Engineer: The target is an orphan protein from an unclassified Moritella, possibly just one domain of it.

Target sequence: MTIQNILLLITIATLTACSTPEEQSTYAYQHYKEQYIQFANILTECGNKRKKTLSDSTIDILKTLPQDSIEGFGHVINLADRKCMANIYRDFMESLLLAEVENYKNGHSVIEHELLIIKKIQFMDLYLPAKRKFEHLPADTQKALLSIQEMQEPFDGLDALERAWPKIYGVE

Starting binder: SSPLVDIIKNQLYYQLFYNFFSSDDPDGRFDDDDVDDIDELIKILKEYSDDREDVERVRELVKALAKLPRSERIKLIREFFKII

A model of the two together, with the target as the first chain:
Amino acid sequence: MTIQNILLLITIATLTACSTPEEQSTYAYQHYKEQYIQFANILTECGNKRKKTLSDSTIDILKTLPQDSIEGFGHVINLADRKCMANIYRDFMESLLLAEVENYKNGHSVIEHELLIIKKIQFMDLYLPAKRKFEHLPADTQKALLSIQEMQEPFDGLDALERAWPKIYGVE
Amino acid sequence: SSPLVDIIKNQLYYQLFYNFFSSDDPDGRFDDDDVDDIDELIKILKEYSDDREDVERVRELVKALAKLPRSERIKLIREFFKII
Repeated sequence: MTIQNILLLITIATLTACSTPEEQSTYAYQHYKEQYIQFANILTECGNKRKKTLSDSTIDILKTLPQDSIEGFGHVINLADRKCMANIYRDFMESLLLAEVENYKNGHSVIEHELLIIKKIQFMDLYLPAKRKFEHLPADTQKALLSIQEMQEPFDGLDALERAWPKIYGVE
Repeated sequence: SSPLVDIIKNQLYYQLFYNFFSSDDPDGRFDDDDVDDIDELIKILKEYSDDREDVERVRELVKALAKLPRSERIKLIREFFKII
């Protein structure tokens, strides 16, 4: 065995010990798919919790607040849902980013049509716009809304609005 | 229903609360551009949902919502949330 043949064998062995770009992309994509299922499951669970109506005592508290409190409801609903989803939401968003980063590095696009749809939906996110509306409320109103215990978990937002401000949203 | 349909419906719920429950236009109508994301979500939902009659009802409700003052929109949104 010549020195050149030994060097070639060492080079080949070194290359085969490293993961290929396609293996790294497949791993990131499989990780994303696992998180996607977990995310869909928690969305369903938390969405079912939104069917819970608030107690009359909580509605009475809402009636004491300024009508402009309506502007903060989107943020309150978002916070309750984010607490319900907990780390599963963040883990899913991270997995989506990691899959895109690995695809970009490797010259692959993510092929699955549903992944492209999921990305488009995430670009419609309203968390920060809704938070901005909430932050324009008086500080005492912000504190009151965030202190309501029943609104720390998902609740029926439409029922709450109709009952607290019936002249604007109400049933006749 | 499929995981994708559930994700679409959940996003549509947030869009409705953000766009239709605002006090900054209490008796007016919102701009057609304010519903562009809602229209896109309905289009995607139509492609993936098994119940096309319900999706067409949702589309009709959103068109009506865009033209109504806020006091009338709540009644239609209640019907919409029964579907999703």

Analyst: All structures and binding changes here are computed predictions, unconfirmed by measurement.

Engineer: The first round makes D6I and Q15H in the binder's first helix. D6 hydrogen-bonds to target T44, while Q15 bonds to the backbone of target M124 and rests against L126. Is binding up, down or flat?

Analyst: Up, by prediction, so both mutations enter the parent sequence. I6 lies against target A40 and L43, and H15 keeps the glutamine's contacts. Covering that nonpolar patch plausibly outweighs the lost hydrogen bond, though neither mutation is tested alone.

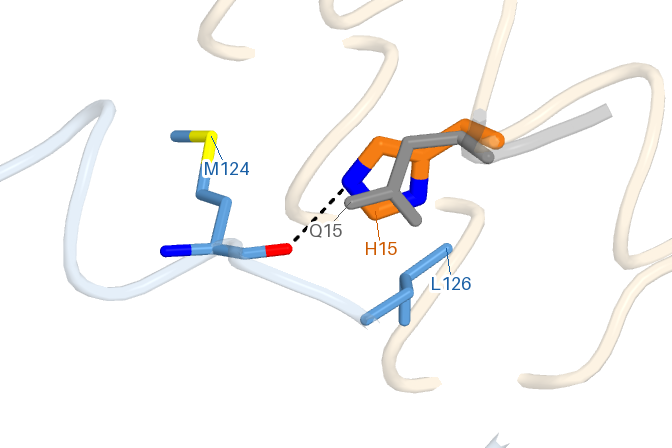
Q15H beside target M124 and L126, with the old side chain gray, the new one orange and target residues blue. The close-ups each come from a single predicted structure, whose polar contacts are dashed; the text follows the consensus of the predictions, so the two can differ.

Engineer: Next come P3W, I6L, Y14S and I74H. On the target, P3 touches Y36 and A40, I6 touches A40 and L43, Y14 hydrogen-bonds to D81, and I74, in the fourth helix, meets E162 and Y169. Do these sacrifice binding strength?

Analyst: Yes, the predicted loss is large. W3 finds no new partners, L6 loses L43, S14 no longer reaches D81, and H74 trades its partners for target V171. Several lost contacts probably add up.

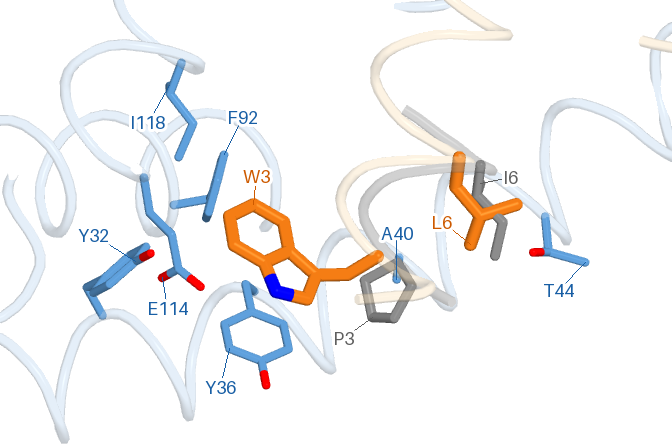
P3W and I6L near target Y36, A40 and T44.

Engineer: Consider L4F, Y13W, D37L and Y48H. L4 contacts target Y36 and I117, and Y13 leans on R50. In the second helix, D37 touches target M124, while Y48 hydrogen-bonds to H113 and contacts I117. Is my colleague right that this variant binds more poorly than the parent sequence?

Analyst: Yes, much more poorly in the model. The binder shifts, F4 moves to target E114 and I118, and H48 has no stable partner. W13 keeps R50 and L37 adds K120. Losing the tyrosine's contacts may matter, but so may the shift.

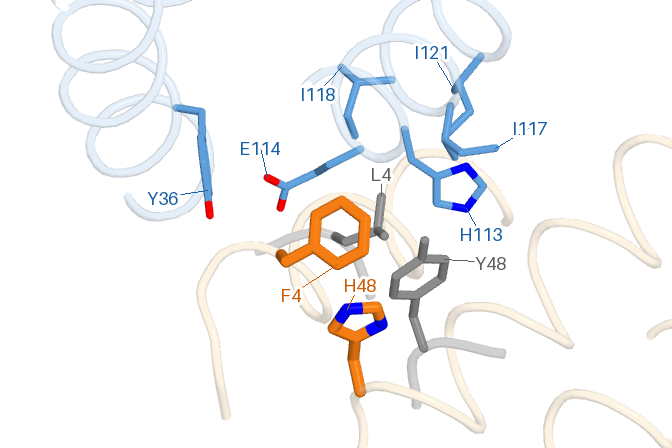
L4F and Y48H around target Y36, H113, E114, I117 and I118.

Engineer: What about P3R, F20Y, F21L and Y48W? P3 sits on target Y36 and A40, F20 on L158 and Y169, F21 on L161 and Y169, and Y48 on H113 and I117. Should I expect a boost?

Analyst: No, expect a steep decline. R3 adds target I37, Y20 hydrogen-bonds to E162, and L21 reaches F73. W48 keeps its neighbours but loses the bond to H113. That could contribute, though the contacts don't explain so large a drop.

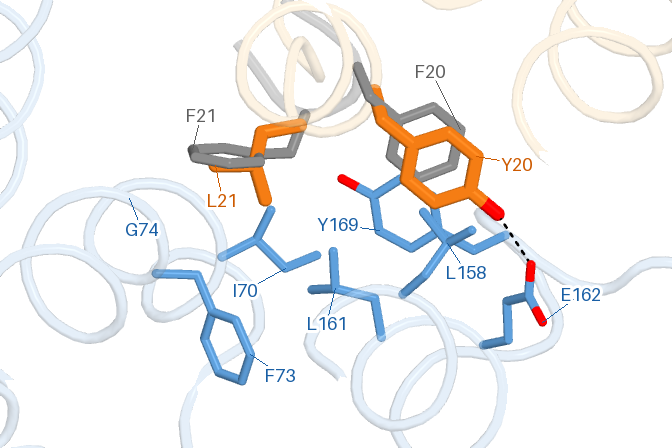
F21L and F20Y near target F73, L161, E162 and Y169.

Engineer: Take F20L with L41W. F20 lies against target L158 and Y169, and L41, in the second helix, against I121 and M124. Would they hurt the binder's grip?

Analyst: Yes, they are predicted to weaken it. L20 has only a backbone hydrogen bond to Y169. W41 keeps the same partners, but binder Q11 loses its bond to target M124. The bulky tryptophan may disturb the neighbouring first helix.

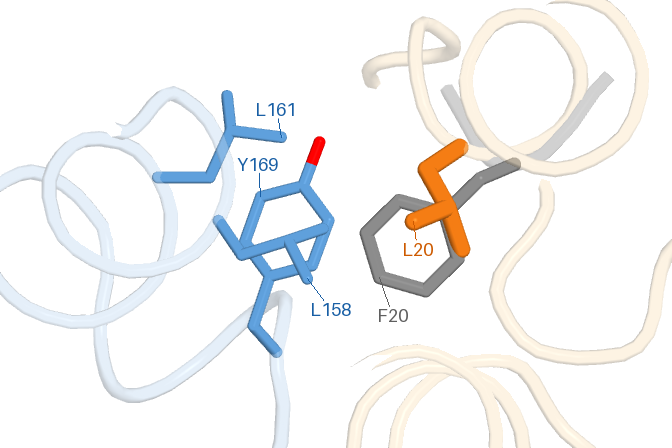
F20L beside target L158, L161 and Y169.

Engineer: Now Y48L and R78N. Y48 has its contacts with target H113 and I117. R78, in the fourth helix, touches target L158 and forms a salt bridge with E162. Up, down or flat?

Analyst: Far down, the prediction says. L48 only grazes I117, and N78 keeps L158 without the salt bridge. Both shorter side chains give up a polar interaction, which likely explains the loss. Every variant replacing Y48 fares badly, though always alongside other mutations.

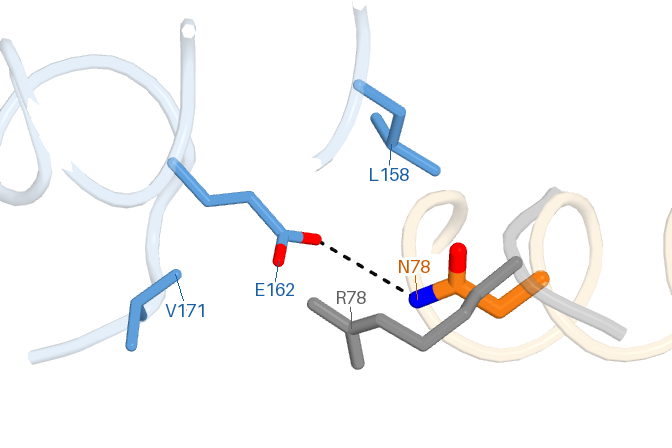
R78N near target L158, E162 and V171.

Engineer: Do L4Q and F17L sacrifice strength? L4 contacts target Y36 and I117, while F17 nestles among F73, I77, G157 and L161.

Analyst: No, predicted strength is about preserved, and the parent sequence stays. Q4 still touches Y36, and L17 switches to target L158. Despite its many neighbours, the ring at 17 appears dispensable.

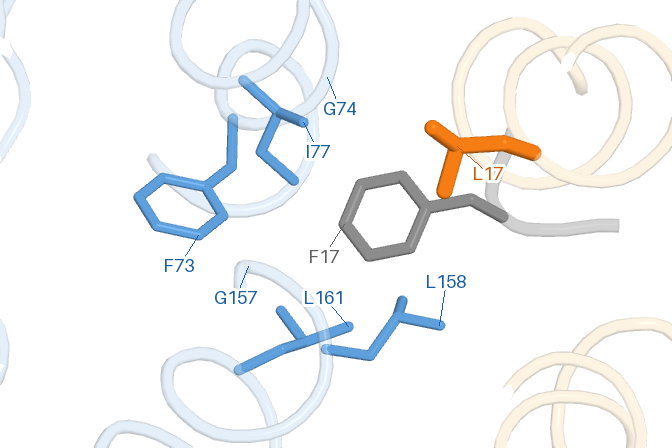
F17L among target F73, I77, G157, L158 and L161.

Engineer: This round pairs F17L, at that same patch, with Y13K. Y13 rests on target R50. My colleague thinks binding gets poorer. Does it?

Analyst: No, modelled binding is comparable, so neither is adopted. L17 again meets L158, and K13 scarcely reaches R50. The tyrosine's contact with that arginine seems to contribute little.

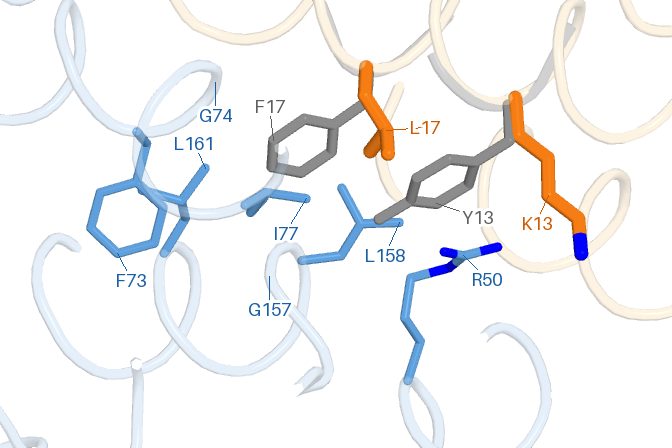
F17L and Y13K with target R50, F73, I77 and L158.

Engineer: Should I expect a boost from H15V and D37I? H15 bonds to the backbone of target M124 and touches L126, and D37 also touches M124.

Analyst: No, expect a decline. V15 keeps L126 and I37 keeps M124, but valine's side chain cannot hydrogen-bond. Both glutamine and histidine can, which suggests position 15 benefits from a donor. Two beta-branched residues may also suit the helices less well.

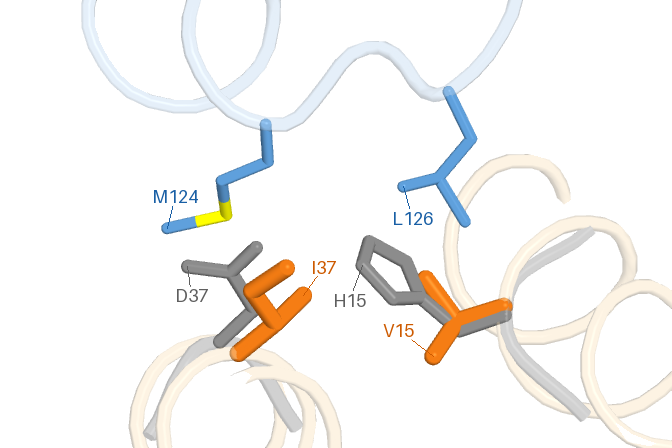
H15V and D37I beside target M124 and L126.

Engineer: Next are F17E, F20L, D24S and D37N. F17 occupies the patch around target I77, F20 touches L158 and Y169, and D37 touches M124. D24, in a loop, sits near the like-charged target E71. Would these hurt the grip?

Analyst: No, they are predicted to improve it, and all four join the parent sequence. E17 forms a salt bridge with target R50, S24 removes the like-charge pairing, L20 bonds to Y169 through its backbone, and N37 keeps M124. Better charge matching is a plausible cause. F20L also appears in the weaker L41W variant, so its own effect is unclear.

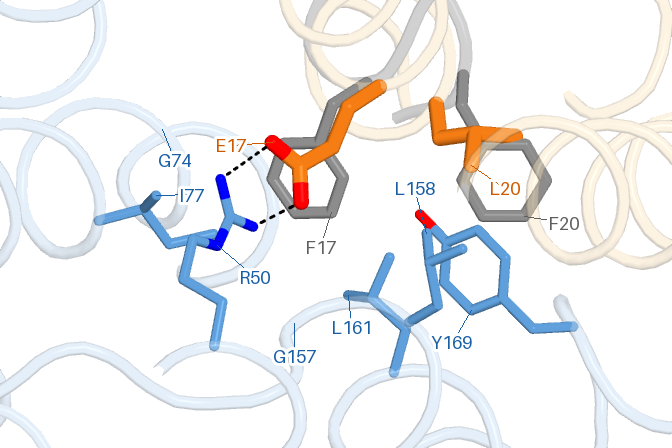
F17E and F20L with target R50, I77, L158 and Y169.

Engineer: Then N10D and F21T. N10 touches target L43, and F21 spreads over F73, G74, I77 and L161. Up, down or flat?

Analyst: Predicted up, and both are carried forward. D10 keeps L43 and takes over the R50 salt bridge from binder E17. T21 retains only L161, while binder Q11 gains a hydrogen bond to target D125. Position 10 may present an acid to R50 better, or the smaller threonine may let the helix settle.

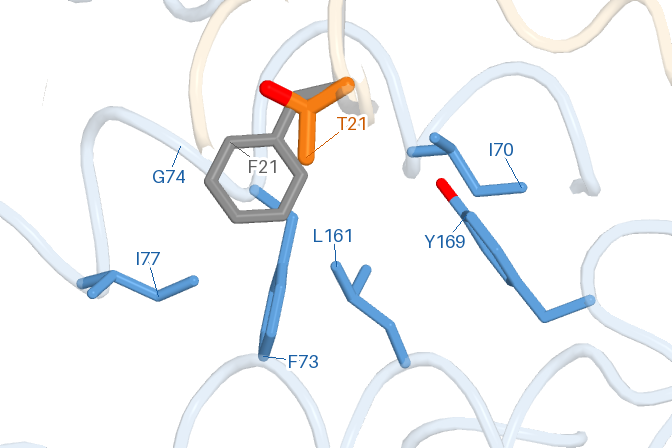
F21T near target F73, G74, I77 and L161.

Engineer: Do Y14K and R70I sacrifice strength? Y14 hydrogen-bonds to target R50 and D81 and touches N78. R70, in the fourth helix, leans on target Y169.

Analyst: Yes, predicted strength falls. I70 keeps Y169. K14 forms a salt bridge with D81 but brings a positive charge close to R50. Tyrosine probably fits better because its neutral hydroxyl can partner both charges.

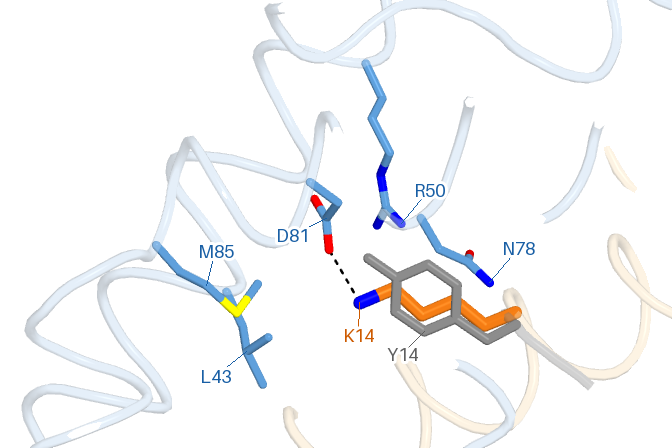
Y14K among target R50, N78 and D81.

Engineer: Now F30M, in a loop, and I83L, in the fourth helix. Neither original residue has a lasting target contact. Is my colleague right to expect poorer binding?

Analyst: Yes, the prediction agrees. Neither replacement engages the target, so their contacts don't explain it. Elsewhere, Q11 loses target D125 and Y18 loses K133, perhaps through a change in the binder's own packing.

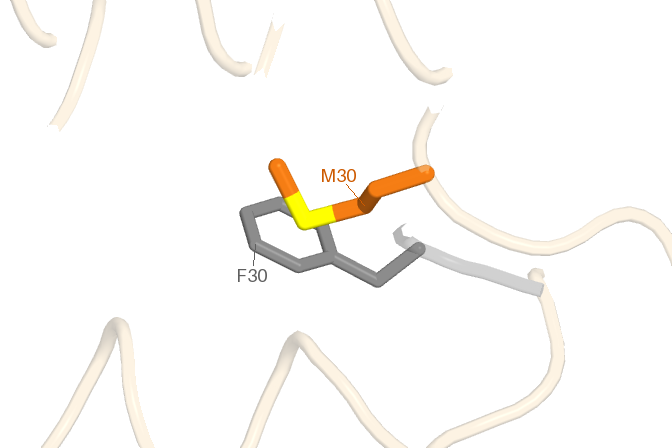
F30M, with no target residue close enough to be drawn.

Engineer: Should I expect Y18G with R70I to boost binding? Y18 covers target L126, P129, A130 and K133, and R70 touches Y169.

Analyst: No, a decline is expected. G18 loses that whole patch, and binder Y14 swaps target D81 for the backbone of L126 and Y127. I70 keeps Y169 and adds I168. Removing the ring and putting flexible glycine in a helix are likely costs, although R70I, shared by two weaker variants, could contribute.

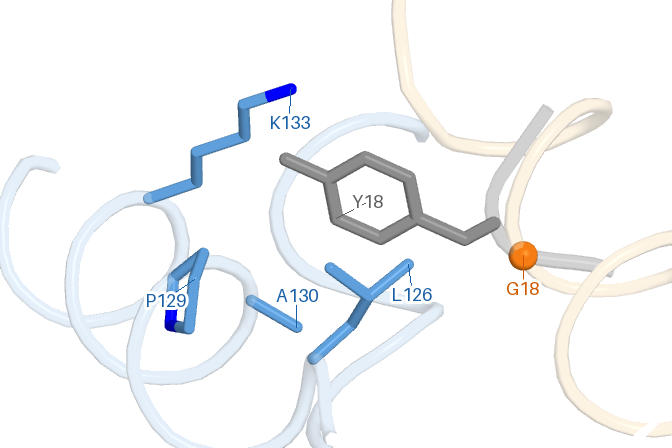
Y18G beside target L126, P129, A130 and K133.

Engineer: Would Q11N and K75L hurt the grip? Q11 touches target I121 and hydrogen-bonds to D125. K75, in the fourth helix, just brushes target E162.

Analyst: Yes, predicted binding is far weaker. The model cannot place this variant reliably, so its contacts are unknown. Asparagine is one carbon shorter and might fall short of D125.

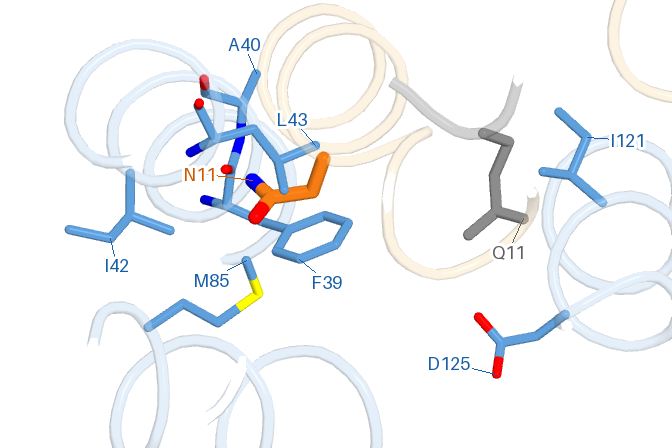
Q11N near target I121 and D125, with the variant laid onto the parent sequence's pose.

Engineer: And E40Q with K75L? E40, in the second helix, touches target M124 and forms a salt bridge with K120, while K75 skims E162. Up, down or flat?

Analyst: Down, as modelled. Q40 keeps only M124, and L75 has no stable partner, so the missing salt bridge is a likely cost. The milder drop here hints that Q11N drives much of the previous round's loss, though K75L is never tested alone.

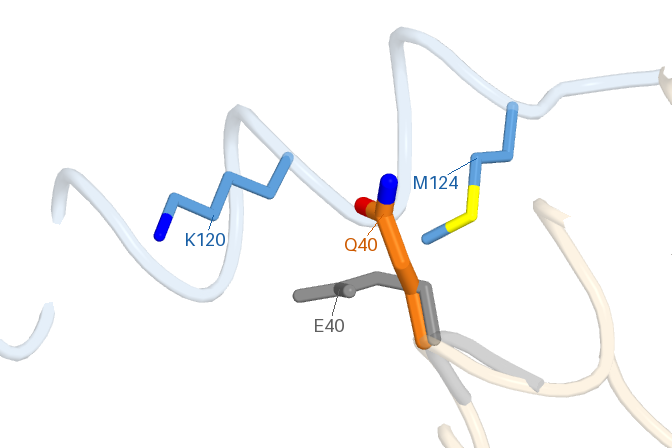
E40Q beside target K120 and M124.

Engineer: Which design comes out best overall?

Analyst: The one carrying D6I, N10D, Q15H, F17E, F20L, F21T, D24S and D37N. It is predicted to bind far better than the start, with a confidently modelled interface.

Final binder: SSPLVIIIKDQLYYHLEYNLTSSSDPDGRFDDDDVDNIDELIKILKEYSDDREDVERVRELVKALAKLPRSERIKLIREFFKII

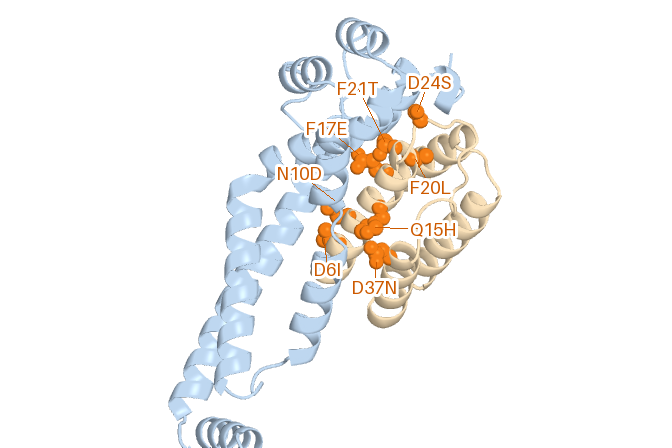
The final complex, target pale blue and binder pale orange, with side chains that differ from the start as orange spheres.

Engineer: What does this target want from a binder?

Analyst: The predictions favor a first helix that mixes nonpolar and polar contacts, though individual roles are inferred from combined mutations. That means isoleucine at 6 against target A40 and L43, an acid at 10 for R50, and glutamine at 11 reaching D125. It also means tyrosine at 14 between R50 and D81, a donor at 15 for the M124 backbone, and a ring at 18 over L126 and P129. From the other helices, they favor E40 paired with target K120, Y48 bonded to H113, nonpolar I74 against Y169, and R78 paired with E162.

Positions 13, 17, 20 and 21 can apparently do without aromatic rings. The predictions lean against like charges beside target R50 or E71, shortening side chains that make the polar links, and assuming that added bulk helps or that residues off the interface are free to change.